The target is a reactive intermediate/imine deaminase from the Terrabacteria group.

Target sequence: MSAKKTYDGPIAAAGAPYSPVVEANGLVFISGQIPLDPKSRTVVMGDIHEQTKQTLDNLLGALKAAGCGPEDVLKTTIFLTDIGHYGIVNTIYGEVFHTNPPARSAVQVAALPFNVLIEIEAVAVKPD

Starting nanobody, numbered sequentially along its chain: EVQLVESGGGVVQPGRSLRLSCAASGFTLSYHSLHWVRQAPGKGLEWIGYIIRLGYTKYNPSLKSLVTISRDDSTNTLYLQMNSLRAEDTAIYYCAKVGPGPPGRIPLETLAYWGKGTLVTVSS

The two are predicted to dock like this:
């Protein structure tokens, strides 16, 4: 039985009331990742292709901070401002989650922080 | 057109190290999942591991201590470093790319583009 642990991912919370990564009892919870460039800390200037790639990179970086990879992910939730982007997102997402993929929801929402097009959250299990 | 060309194979003595290369063209290496697979004489395909975006790697547990996968984005080249080679590591080594089709249950099911392979013979 392990105590609750928290980590920063590529994008730190910067004083906001959430943890980018939370781990307990072999489970890892990843806060919704958005397409912020971790170097510049600004929204990636691009369409859904560029934003999906950056969001998945941020998700992979957060997983790596907890010692996890894509095969350890149990569930993802994809938030889109336009469900019409579903097919494009699937293609890019499938290059990361290509083997034994996690359970998934994909939904359209009214808005996302910083007017981004996509946000992805995940739940993973520690490898062992 | 996607092309993968392996090189660096040959005869090597047991206990030595060898680095294989896979030159990629027709796609940007860093945006895709790239795999190494081998086939020993008379055996089936054995998945070695992969590298994806941000350099995350995953290895076959039975080979994890023997191999390292890396890439050079400036030359669009994938590498397989093998250490402490043994006779049982004799095989044809392939690099392969995940295709656009549906997800698989195991890594080998996801691979649609293959190189011709490079032969490694571990012999004293």
């Amino acid at each position: 039985m392990s105590a609750k642990k928290t980590y920063d991912g590529p994008i730190a919370a910067a004083g906001a009331p959430y943890s980018p990564v939370v781990e307990a009892n072999g489970l890892v919870f990843i806060s919704g990742q958005i397409p912020l460039d971790p170097k510049s800390r600004t929204v990636v200037m691009g369409d859904i292709h560029e934003q999906t790639k950056q969001t998945l990179d941020n998700l992979l970086g957060a997983l790596k901070a907890a010692g996890c990879g894509p095969e350890d992910v149990l569930k993802t939730t994809i938030f889109l401002t336009d469900i019409g982007h579903y097919g494009i997102v699937n293609t890019i997402y499938g290059e990361v989650f290509h083997t034994n993929p996690p359970a998934r929801s994909a939904v359209q929402v009214a808005a996302l922080p910083f007017n981004v097009l996509i946000e992805i959250e995940a739940v993973a299990v520690k490898p062992d | 057109e996607v092309q993968l060309v392996e090189s660096g194979g040959g005869v090597v003595q047991p206990g030595r190290s060898l680095r294989l290369s896979c030159a990629a063209s027709g796609f940007t290496l860093s945006y895709h999942s790239l795999h190494w697979v081998r086939q020993a004489p008379g055996k089936g395909l054995e998945w070695i591991g992969y590298i994806i975006r941000l350099g995350y790697t995953k290895y076959n547990p039975s080979l994890k201590s023997l191999v390292t996968i890396s890439r050079d984005d400036s030359t669009n080249t994938l590498y397989l470093q093998m250490n402490s080679l043994r006779a049982e590591d004799t095989a044809i080594y392939y690099c392969a790319k995940v295709g656009p089709g549906p997800p698989g249950r195991i890594p080998l099911e996801t691979l649609a583009y293959w190189g011709k392979g490079t032969l490694v013979t571990v012999s004293s």

Every structure and every effect on binding described here is a computed prediction, with no experiment behind it.

## Round 1: R53A and T110R

Swapping in R53A and T110R together makes the design rank far lower than the start. Beforehand, R53 in CDR2 forms a salt bridge with target D57, and T110 in CDR3 rests against target H98 and T99. The variant cannot be placed reliably on the target, so the lost charge pair, the added bulk or both could be responsible.

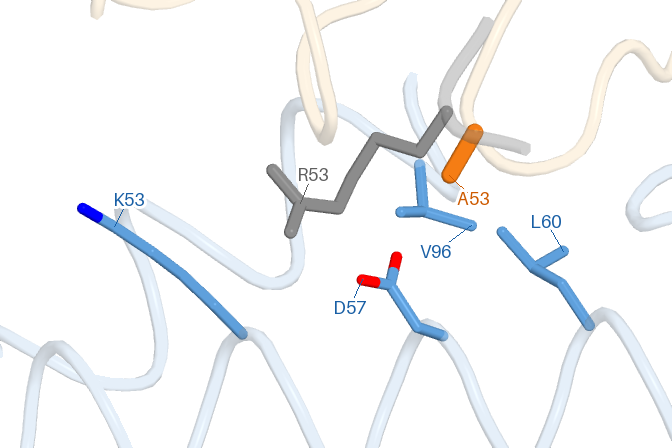
R53A beside target K53, D57, L60 and V96, with the old side chain gray, the new one orange and target residues blue. Throughout, dashed lines are the polar contacts of just the one model drawn; a bond that most other predictions lack is treated as absent in the text.

## Round 2: Y31D

With Y31D, the design ranks far higher than the start. The CDR1 tyrosine only grazes target K53 and E95, whereas aspartate forms a salt bridge with that lysine. A short, negative side chain appears to suit this positive spot on a target helix.

Nearby, the backbone of binder S33 gains a hydrogen bond to target E95. Binder I52 shifts from target P70 to V96, and binder T110 loses touch with target T99. Y31D is carried forward.

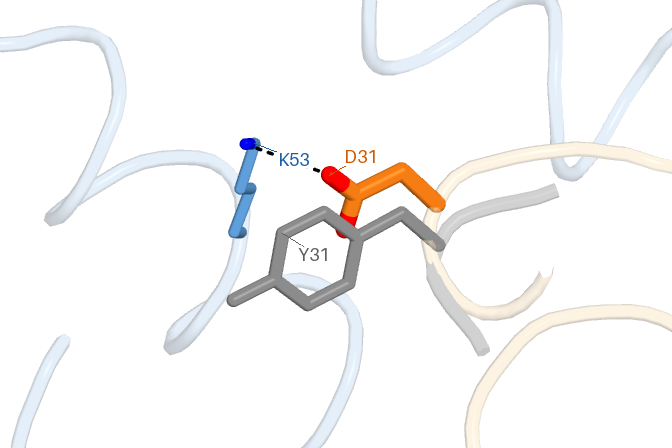
Y31D with target K53.

## Round 3: P103A

P103A ranks about level with the best design so far. Alanine lies against target H98 and P101 just as proline does, which suggests that this CDR3 position can do without the rigid ring. The swap is not kept.

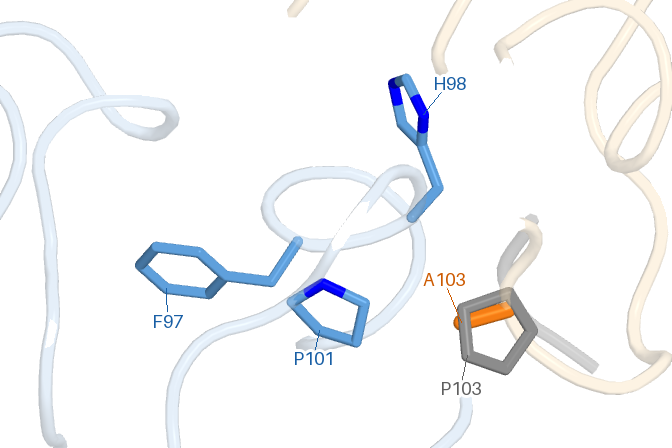
P103A near target F97, H98 and P101.

## Round 4: S33R

The S33R variant ranks worse than the best design so far. In CDR1, serine hydrogen-bonds to target H98. Arginine gives up that bond, instead leaning on target E95 and H98 and bonding to the backbone of target V96, while its own backbone still holds E95.

Meanwhile, binder Y50 and V98 lose contact with target H98, and binder Y56 loses a hydrogen bond to target E71. The long side chain probably disturbs more than it adds, and serine stays.

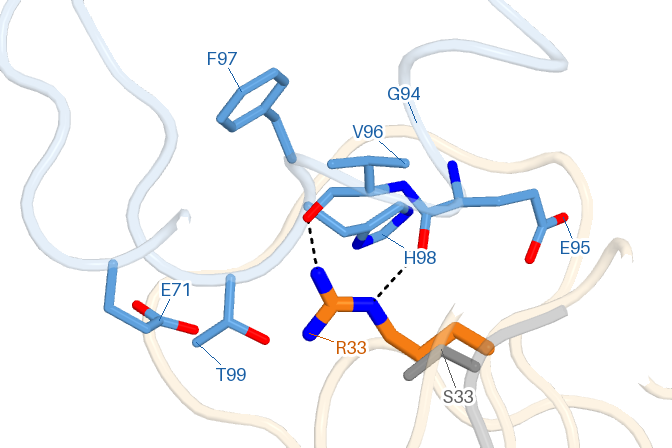
S33R among target E71, G94, E95, V96, F97, H98 and T99.

## Round 5: P107N

P107N ranks far below the best design so far. The CDR3 proline sits against target T99, and the asparagine variant has no dependable predicted position on the target. A flexible, polar residue may sacrifice both that contact and the loop shape that proline supports.

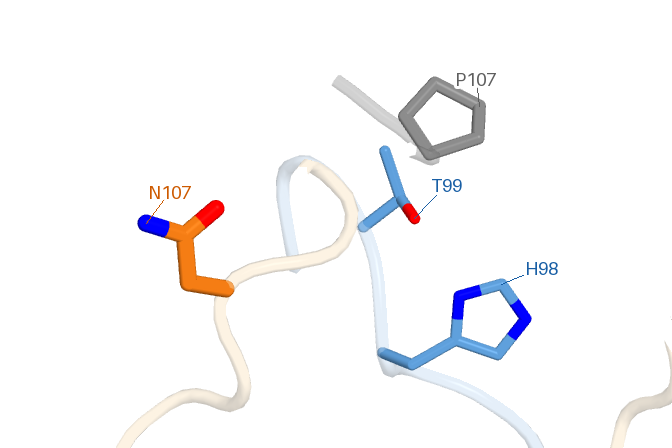
P107N laid onto the earlier design's pose, with target H98 and T99.

## Round 6: Y56F and G104N

Together, Y56F and G104N rank far worse than the best design so far. Binder Y56 covers target G69 and P70 and hydrogen-bonds to E71. Phenylalanine, lacking the hydroxyl, loses that bond but extends its packing to target L60 and K64.

Binder N104 keeps glycine's backbone hydrogen bonds to target H98 and N100, although binder T110 slips off that histidine. This round cannot divide the cost between the swaps, and both are dropped.

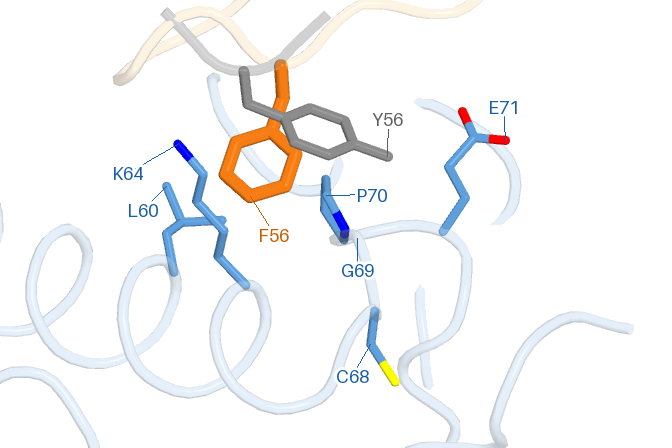
Y56F with target L60, K64, C68, G69, P70 and E71.

## Round 7: L54W and V98K

Pairing L54W with V98K leaves the design ranking far lower than the best design so far. Binder L54 normally touches target D57, and binder V98 touches target H98. No trustworthy complex emerges for the variant. Tryptophan may be too large, or lysine may bring charge into a snug space, but neither is tested alone.

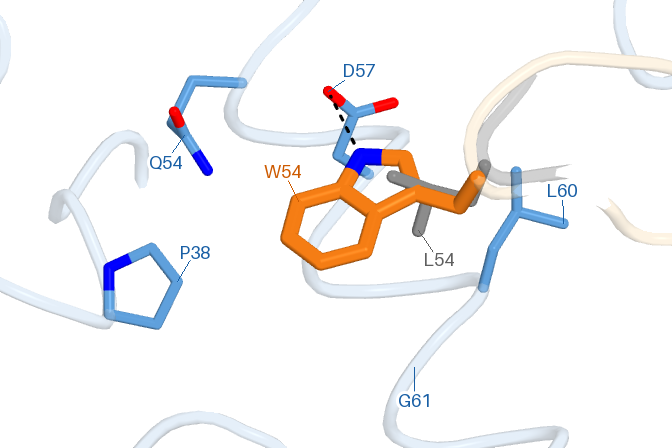
L54W near target P38, Q54, D57, L60 and G61.

## Round 8: R53Q

On its own, R53Q ranks far worse than the best design so far. The binder's arginine lies along target K53 and V96 and forms a salt bridge with D57. Glutamine is shorter and neutral, so it cannot supply that charge pair. This is a likely reason for the fall, though the variant's placement is too uncertain to show new contacts.

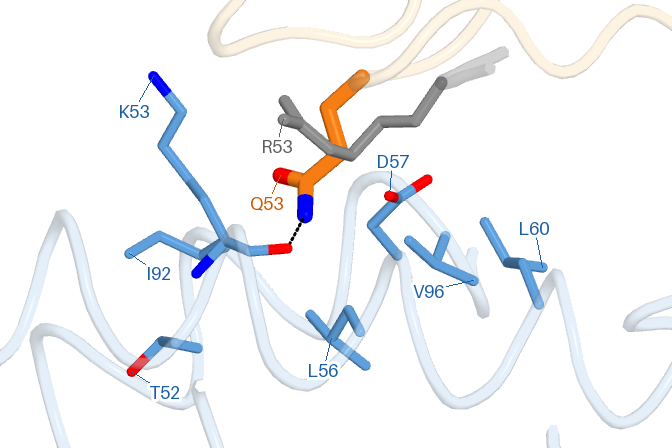
R53Q among target T52, K53, L56, D57, L60, I92 and V96.

## Round 9: D31S

D31S ranks far lower than the best design so far. The salt bridge to target K53 disappears, and serine merely brushes target E95. Binder H32 also loses its hydrogen bond to E95, and binder I52 moves from target V96 back to P70. Since both tyrosine and serine trail aspartate, negative charge seems to matter here more than small size.

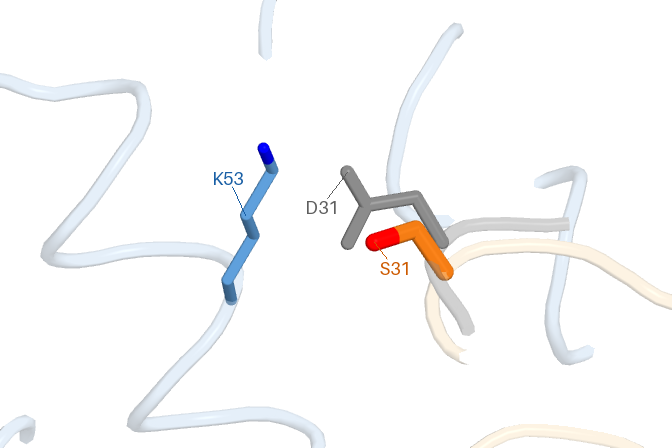
D31S with target K53.

## Round 10: R53N and K58N

The combination of R53N and K58N ranks worse than the best design so far. It removes the salt bridges from binder R53 to target D57 and from binder K58 to target E71. N53 instead bonds to the backbone of target I92 and touches E95, while N58 hardly reaches target E71. Binder S33 trades its hydrogen bond to target H98 for new ones to E95.

These replacement contacts may explain why the drop is smaller than with R53Q, but the two swaps cannot be judged separately. Neither is kept.

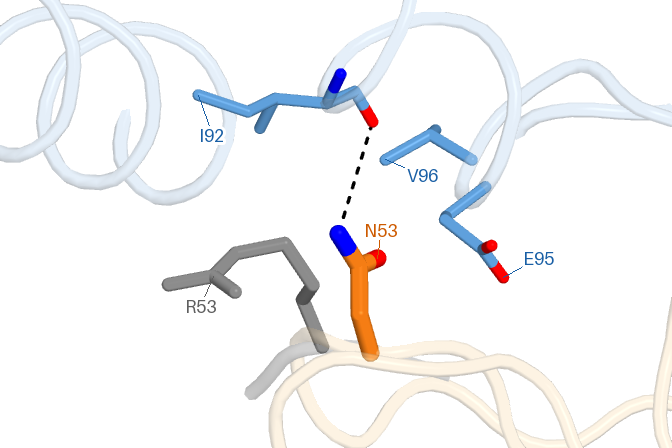
R53N with target I92, E95 and V96, the old binder laid onto the new pose.

## Round 11: P102A

P102A ranks better than the best design so far. Neither proline nor alanine makes a lasting contact with the target from this CDR3 position, so the contacts do not explain the gain. Removing the ring might let the loop settle more comfortably. P102A is carried forward alongside Y31D.

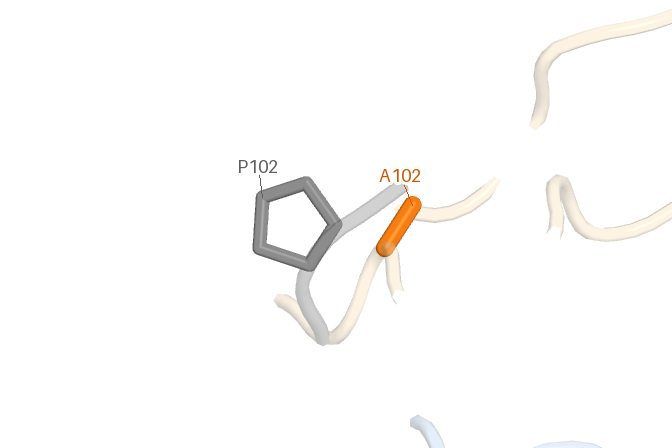
P102A, with no target residue close enough to be drawn.

## Round 12: H32E and G104A

With H32E and G104A, the variant ranks far below the best design so far. Binder H32 touches and hydrogen-bonds to target E95, and binder G104 pairs its backbone with those of target H98 and N100. The variant yields no reliable arrangement to inspect. Glutamate could repel E95, and alanine could strain the loop, so either swap may contribute.

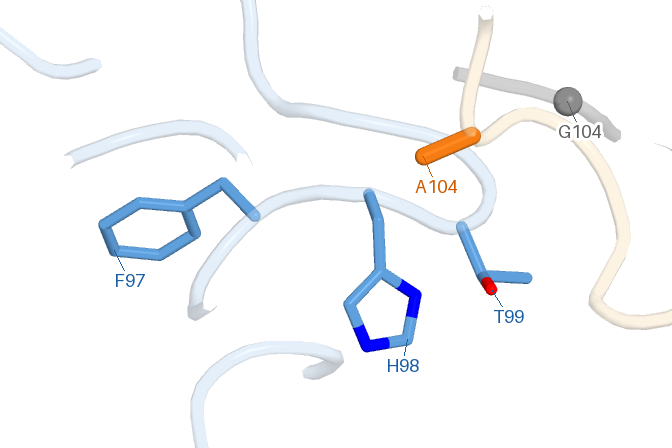
G104A laid onto the earlier design's pose, with target F97, H98 and T99.

## Round 13: P103S and I106Y

Together, P103S and I106Y rank higher than the best design so far. Binder S103 keeps proline's contact with target H98 but loses the one with P101. Binder Y106, like the isoleucine before it, only skims target T99. These contacts offer no clear reason for the improvement, and neither swap can take the credit alone. Both are carried forward.

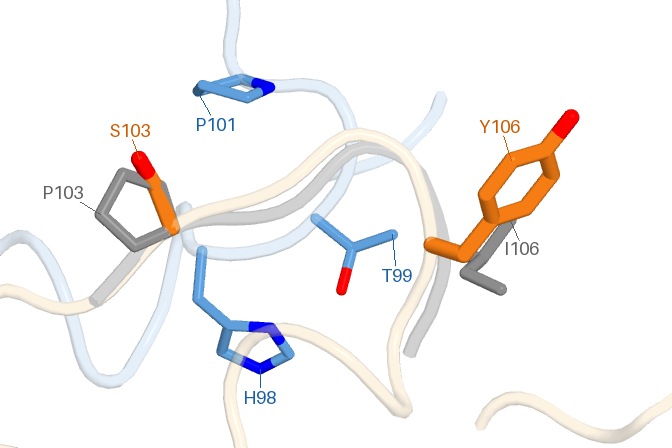
P103S and I106Y near target H98, T99 and P101.

## Round 14: H32K

H32K ranks lower than the best design so far. Lysine still lies against target E95, but it loses histidine's hydrogen bond and forms no salt bridge in return. Binder D31 also loses its packing against target K53, while binder Y50 gains contact with target E71. A complementary charge apparently cannot replace a well-positioned hydrogen bond here, so histidine stays.

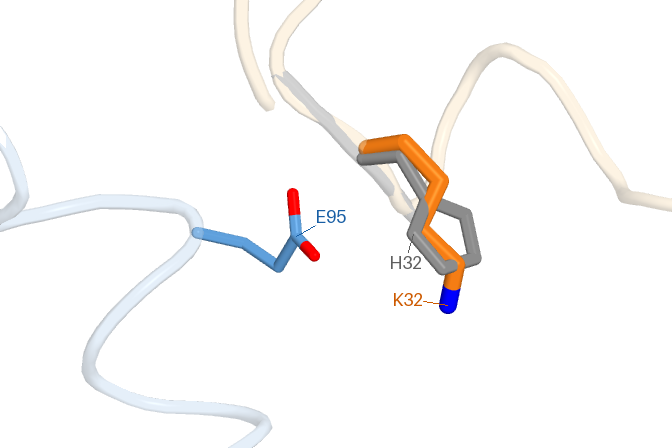
H32K with target E95.

## Round 15: G104H

The G104H variant ranks far worse than the best design so far. Histidine preserves the backbone hydrogen bonds to target H98 and N100, so those contacts do not account for the loss. Every variant that replaces this glycine ranks far lower, and this one isolates the position. The loop may need glycine's backbone freedom, or it may lack room for a side chain.

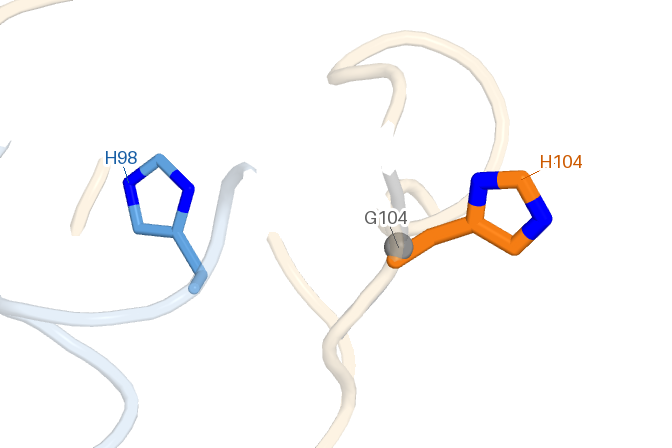
G104H with target H98.

## The final design

The best design overall comes from round 13. It carries Y31D, P102A, P103S and I106Y, and it ranks far better than the start, with a confidently predicted interface.

Final sequence: EVQLVESGGGVVQPGRSLRLSCAASGFTLSDHSLHWVRQAPGKGLEWIGYIIRLGYTKYNPSLKSLVTISRDDSTNTLYLQMNSLRAEDTAIYYCAKVGPGASGRYPLETLAYWGKGTLVTVSS

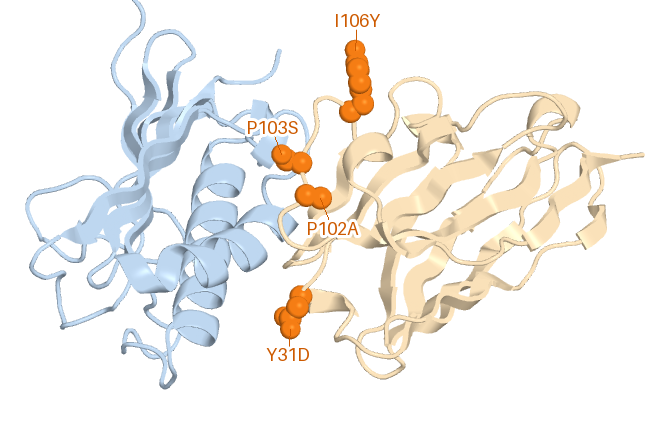
The whole final complex, with the target pale blue, the binder pale orange and the side chains that differ from the start as orange spheres.

## What this target wants from a binder

Along the target's helices, the predictions favor well-placed charged and polar partners. These are aspartate at binder position 31 for target K53, arginine at 53 for target D57, and a hydrogen-bonding histidine at 32 for target E95. Binder I52 and L54 add packing there, while Y56 and K58 cover target G69, P70 and E71.

Around the target loop from H98 to N100, they favor a small serine at binder position 33, glycine at 104 for the backbone pairing, and proline at 107 against target T99. Binder Y50, V98, S103 and T110 surround target H98. Alanine at binder position 102 and the S103 and Y106 pair are also favored, for reasons the contacts leave open.

Predicted binding suffers when binder position 31 or 53 loses its charge, when 32 or 33 takes a long basic residue, when 104 gains a side chain, or when asparagine replaces proline at 107.